# Side-chain swaps in a minibinder for a bacterial peptidase C39 domain-containing protein

The target, a bacterial peptidase C39 domain-containing protein, had this sequence: MVVHDLDQYGKFRAYSNRNFSRGSFDMGVKLNVPMVTQQRQMSCWYASACMVAYFRQAGPRLGLPEKWKANNGIRISDFIKLAQAEGLKSVKSPATALTDQQLEVILRNCGPVWCAGMWDGLPHIVVLTGVENGKVFINDPSPSKREREETLAWFNQKLCNNIQGCMMYQPR

The starting design was a 66-residue minibinder: DEEPSNAEKTRGARMLLRIVRTSKSREARRNALFKLEFAREVFLANPARFREELREIDEELKKAEQ

The predicted pose of the binder on its target:
Amino acid sequence: MVVHDLDQYGKFRAYSNRNFSRGSFDMGVKLNVPMVTQQRQMSCWYASACMVAYFRQAGPRLGLPEKWKANNGIRISDFIKLAQAEGLKSVKSPATALTDQQLEVILRNCGPVWCAGMWDGLPHIVVLTGVENGKVFINDPSPSKREREETLAWFNQKLCNNIQGCMMYQPR
Amino acid sequence: DEEPSNAEKTRGARMLLRIVRTSKSREARRNALFKLEFAREVFLANPARFREELREIDEELKKAEQ
């Protein structure tokens, strides 16, 4: 299990609970994740890794520079190499659909999640940033899409959850 | 009954196959082939449903290995 400390939500609360004095209690999680758009057609994996890392701390060294330079994208076999290079951990997702509550626990404990899937019918990497009442919040590095709201059903149907490393996060 | 996301994945794969087969841009064809490698692994989780797509993807990947 990649979920660590439930009592370690202070950082998430600082990013996800801004200005809640206006209404009733929040019934979900929405993290403030810096948007990074991909600068090359095949670099969604890099931009998404940057967003996950920058949620923790801004920094100049991220990614697999040689693959970024080549604009080759990454293969499924490279997911583990990316994780090793960036200090990412995998979220072990069940073979079945994820619930609101499971995603909420993941976001609170792990932060934003680098996610591989066929989100609009094509292979792509996005960042899960929140969940609330059957909706998911996504930062899409594609310049034409960016911040997205989608259904939980959409997420579960499009995530490639049988591929190792399909969900990765930056540990504290 | 057919899950809607499967039809969308088929359309996505068909679009990538069209790019590989018809695009004049070597970069566009190369990028589409990379995405087809990924889609292939996704489709292998349900090979009966994606039999036609897998056959076509394998044909184009094989041609590219020349």

The site consisted mostly of loops. Binder helix 1 lay against target M118–L122, Q157 and K158, while helix 2 ran past target M42, N71–I76, F79, P123 and C160–I163. All structures and outcomes here were computed, and none came from an assay. At each step, swaps were made in the working design, the best binder so far, and judged against it.

## Step 1: E2A and S5D

In helix 1, E2 had no stable contact and S5 rested against target K158. With both swapped, the modelled interface improved, and the variant became the working design. A2 grazed target Q157, while D5 met Q157 and formed a salt bridge with K158. That charge pair plausibly helped, though its effect was not isolated.

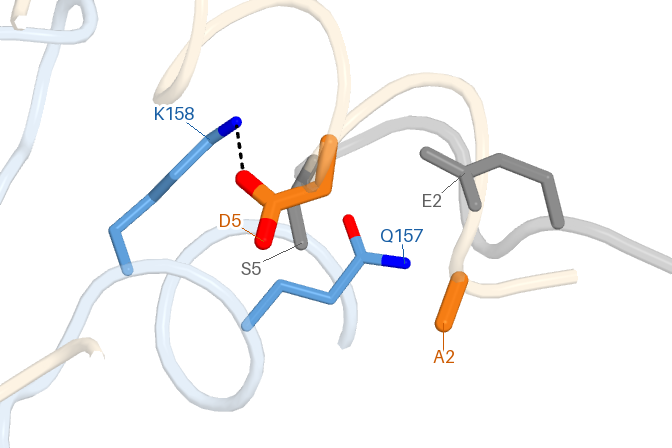
S5D and E2A beside target Q157 and K158, with old side chains gray, new ones orange and target residues blue. Throughout, dashed lines are the polar contacts of just the one model drawn; the description keeps to bonds found in a majority of the models.

## Step 2: L16K, E27L, F34M and E41R

L16 touched target L122, E27 hydrogen-bonded to N71, F34 lay along N72, G73 and R75, and E41 met I76, N162 and I163. The swaps were predicted to diminish binding sharply and were dropped. No reliable pose emerged. Placing positive charges against nonpolar partners may have contributed.

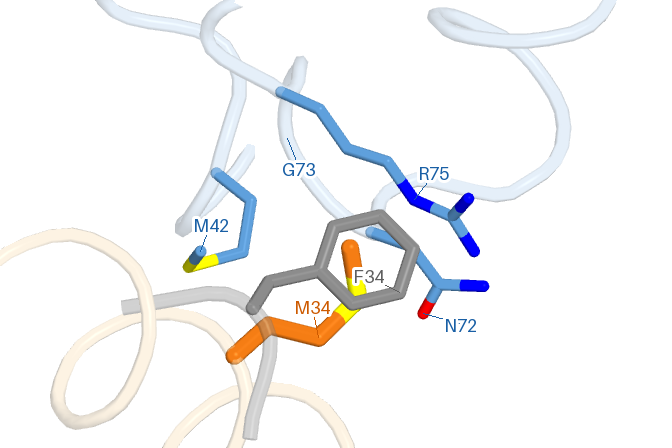
F34M with target M42, N72, G73 and R75.

## Step 3: K9M and F34D

K9 touched target M118 and hydrogen-bonded to the Q157 backbone, while F34 covered N72, G73 and R75. This variant greatly underperformed in silico and was set aside. M9 reached target M118 and K158, but D34 touched only R75, without a salt bridge. The loss of the D5 salt bridge and the E27 hydrogen bond suggested disruption along both helices.

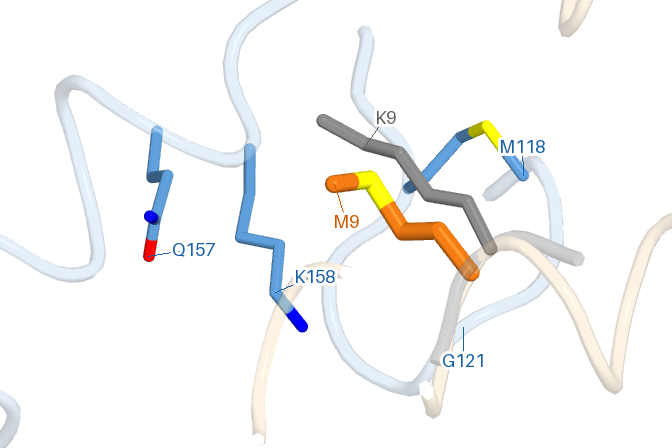
K9M with target M118, G121, Q157 and K158.

## Step 4: D1S, E27Q, F38M and E41V

D1 brushed target Q157, E27 bonded to N71, and E41 lay against I76 and I163. F38 filled a largely hydrophobic patch including target I76, F79 and P123. The combination was predicted to boost binding and was carried forward.

S1 and V41 kept their predecessors' contacts, and M38 retained target I76, F79 and P123. Q27 hydrogen-bonded to the target A70 backbone, and binder N31 to the backbones of N71 and G73. These bonds, or removing an acid from nonpolar surroundings at 41, could explain the gain.

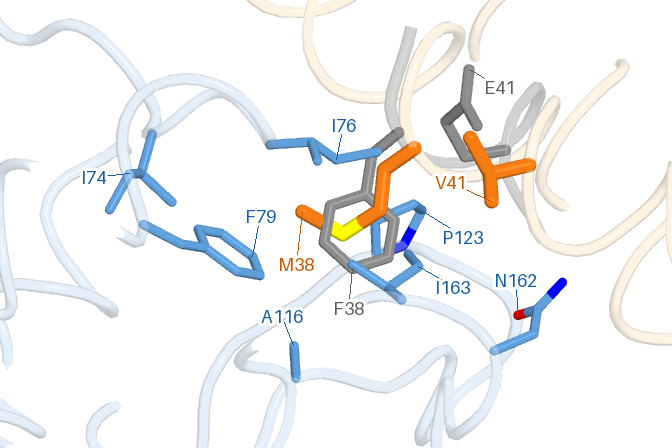
F38M and E41V among target I74, I76, F79, A116, P123, N162 and I163.

## Step 5: K35H and V41M

K35 lay across target M42 and P123 and hydrogen-bonded to the P123 backbone. V41 touched target I76 and I163. The modelled interface deteriorated markedly, so neither swap was kept. Both replacements preserved the packing, but H35 lacked the hydrogen bond, perhaps because histidine has less reach than lysine.

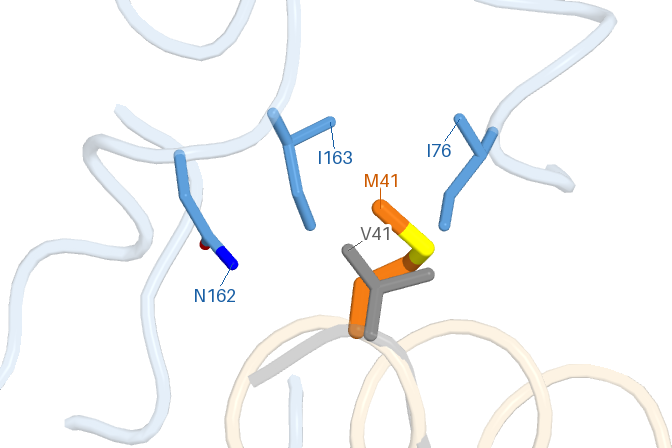
V41M near target I76, N162 and I163.

## Step 6: E8M and A39N

E8 sat against target D120 and G121 and paired with K158, while A39 faced M118. Predicted to be severely damaging, these swaps were rejected. The binder could not be placed reliably. Methionine could not supply the salt bridge, and asparagine probably suited the nonpolar M118 poorly.

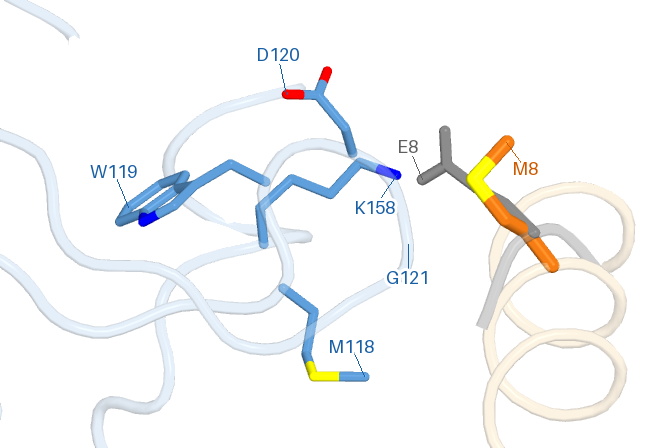
E8M with target M118, W119, D120, G121 and K158.

## Step 7: R30N and V41L

R30 only skimmed target N72, and V41 adjoined I76 and I163. The variant fell far below the working design in silico and was discarded. N30 found no lasting partner, and L41 kept valine's contacts. Binder M38 traded target F79 for A116, G117 and C160, hinting that the larger leucine shifted the packing.

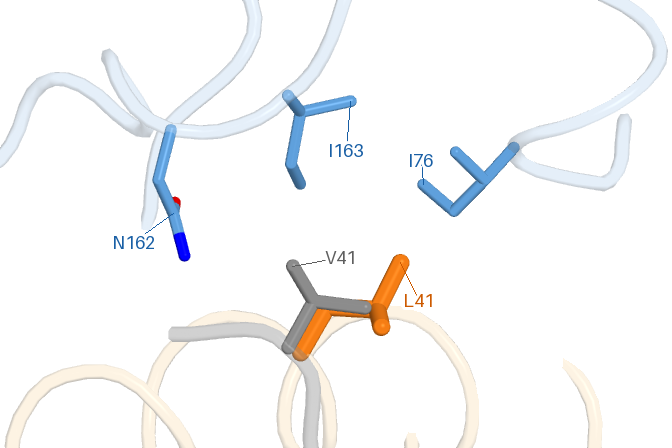
V41L beside target I76, N162 and I163.

## Step 8: D5Y and F34N

D5 formed a salt bridge with target K158, and F34 leaned on R75. The pair was predicted to diminish binding greatly and was not retained. Y5 made no stable contact. N34 bonded to the target N72 backbone, which apparently did not offset losing the salt bridge and the hydrogen bonds from binder Q27 and N31.

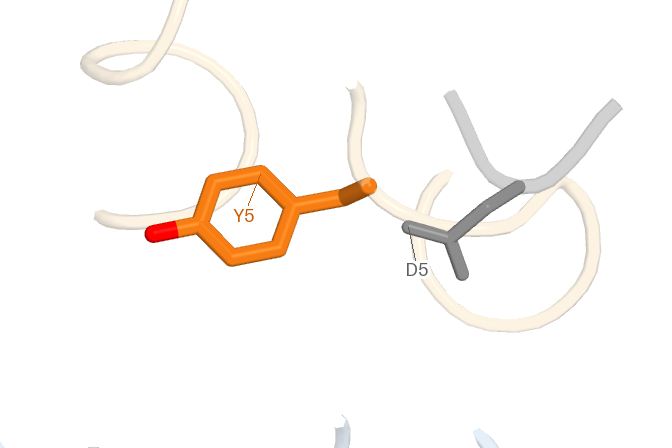
D5Y, with the old binder laid onto the new pose and no target residue close enough to draw.

## Step 9: D5P, K9Q, F34R and E37D

D5 and K9 engaged target K158, Q157 and M118, while F34 touched R75 and E37 formed a salt bridge with it. The modelled interface deteriorated steeply, leaving the working design unchanged. P5 bonded to target Q157 through its backbone and Q9 kept M118, but the salt bridges from 5 and 37 vanished. R34 gained backbone partners in target N72 and G73, yet probably repelled R75.

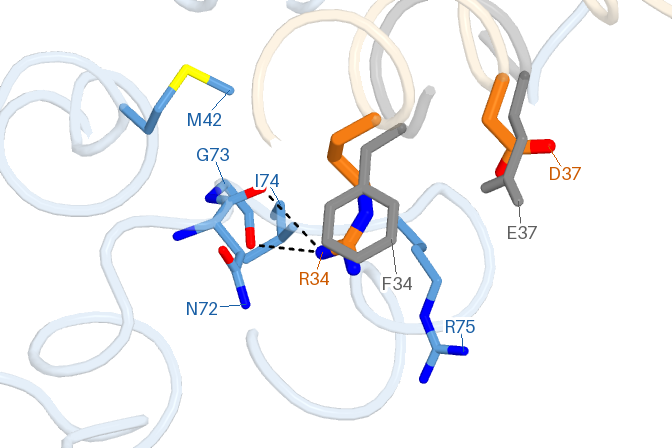
F34R and E37D with target M42, N72, G73, I74 and R75.

## Step 10: K9M and F34D

The pair from step 3 was now applied to a design carrying the step 4 swaps. Here K9 contacted target M118 and Q157, and F34 only R75. The variant outperformed the working design in silico and replaced it.

M9 lay against target M118, and D34 formed a salt bridge with R75. Binder A2 and N6 gained hydrogen bonds to target Q157, as did Q27 to N72. The reversal suggested that the step 4 swaps had allowed a fit in which aspartate could pair with the arginine.

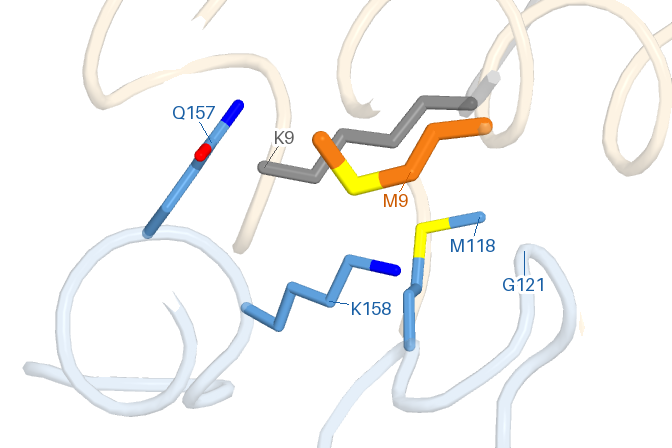
K9M alongside target M118, G121, Q157 and K158.

## Step 11: E8K and M9R

E8 paired with target K158 while lying close to the acidic D120, and M9 touched M118. The swaps were predicted to be highly damaging and were abandoned. No trustworthy pose was found, possibly because two new positive charges near target K158 created repulsion.

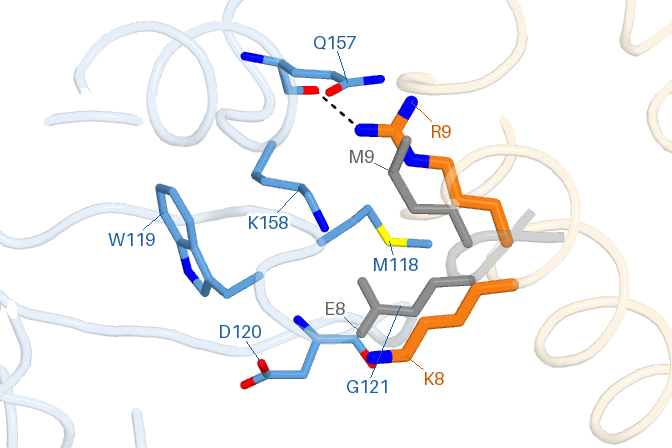
E8K and M9R with target M118, W119, D120, G121, Q157 and K158.

## Step 12: A13N and V42W

A13 lightly touched target G121, and V42 nestled against M118 and C160. This variant underperformed in silico and was not adopted. N13 had no stable contact, whereas W42 kept valine's partners and bonded to the target Q157 backbone. Its bulk may have nudged helix 1, since binder A2 lost its hydrogen bond and D5 its salt bridge.

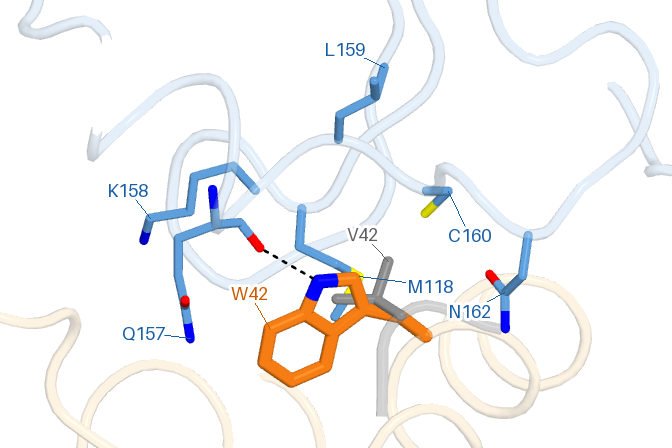
V42W among target M118, Q157, K158, L159, C160 and N162.

## Step 13: N31H and A39V

N31 rested on target M42, and A39 on M118. The modelled interface deteriorated substantially, and the working design stood. H31 added a bond to the target N71 backbone and V39 reached P123, but binder A2 and N6 lost their bonds to Q157. The larger side chains may have displaced the binder.

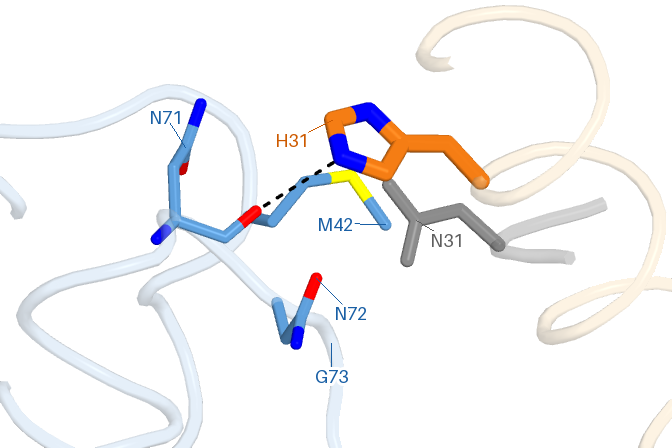
N31H with target M42, N71, N72 and G73.

## Step 14: D34G and A39Y

D34 paired with target R75, and A39 sat against M118. The swaps were predicted to diminish binding drastically and were dropped. The pose was uncertain, but glycine would remove the salt bridge and tends to destabilize helices, while tyrosine probably crowded the space alanine had occupied.

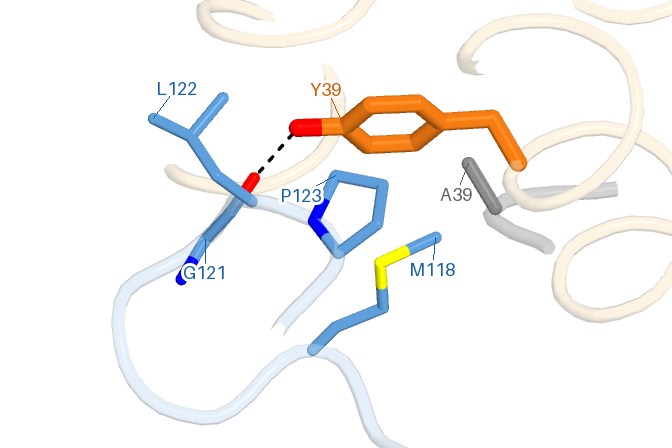
A39Y beside target M118, G121, L122 and P123.

## Step 15: E8Y and M38V

E8 bridged to target K158, and M38 contacted I76, F79 and P123. The variant badly underperformed in silico and was rejected. No dependable pose resulted. Tyrosine lacked the negative charge, and valine was perhaps too short to fill the hydrophobic patch.

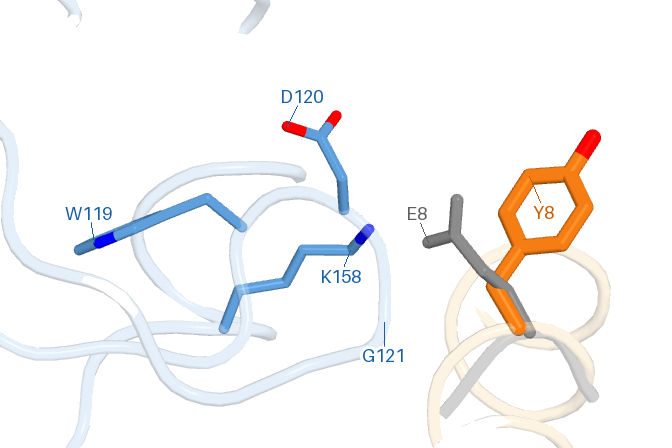
E8Y with target W119, D120, G121 and K158, the variant laid onto the earlier design's pose.

## Step 16: M38E and V41D

M38 occupied the patch at target I76, F79 and P123, and V41 touched C160 and I163. These swaps were predicted to be very damaging and were discarded. The complex could not be modelled with confidence. Burying two neighbouring acids against nonpolar side chains would probably be costly.

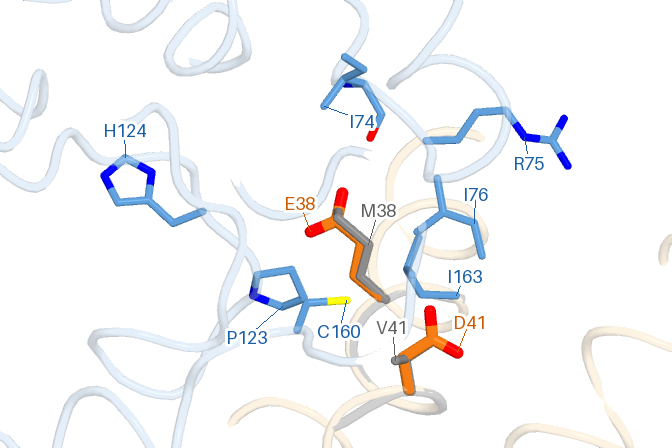
M38E and V41D with target I74, R75, I76, P123, H124, C160 and I163, the variant laid onto the earlier design's pose.

## The resulting design

The best design came from step 10 and carried D1S, E2A, S5D, K9M, E27Q, F34D, F38M and E41V. It far outperformed the start in silico, with a confidently predicted interface.

Its sequence was: SAEPDNAEMTRGARMLLRIVRTSKSRQARRNALDKLEMARVVFLANPARFREELREIDEELKKAEQ

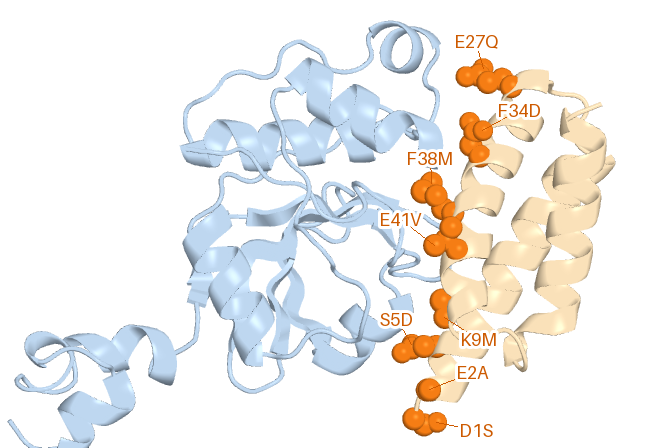
The whole final complex, with the target pale blue, the binder pale orange and side chains that differ from the start as orange spheres.

## What the predictions favored

The predictions favored a hydrophobic centre flanked by charge pairs. Binder M38 supplied a long nonpolar side chain for target I76, F79 and P123. Compact A39, V41 and V42, together with M9 and F43, covered target M118, C160 and I163, while M15 and L16 met L122.

At the edges, the target favored acids at binder positions 5 and 8 for K158, and at 34 and 37 for R75, although D34 was advantageous only alongside K9M and the step 4 swaps. Binder N6, Q27 and K35 provided hydrogen bonds to target Q157, A70 and N72, and P123, respectively.

The models argued against removing those acids, adding positive charge near target K158 or R75, placing acids together at binder 38 and 41, or going larger than A39, V41 and V42. Because swaps always came in groups, these preferences remained inferences about individual positions.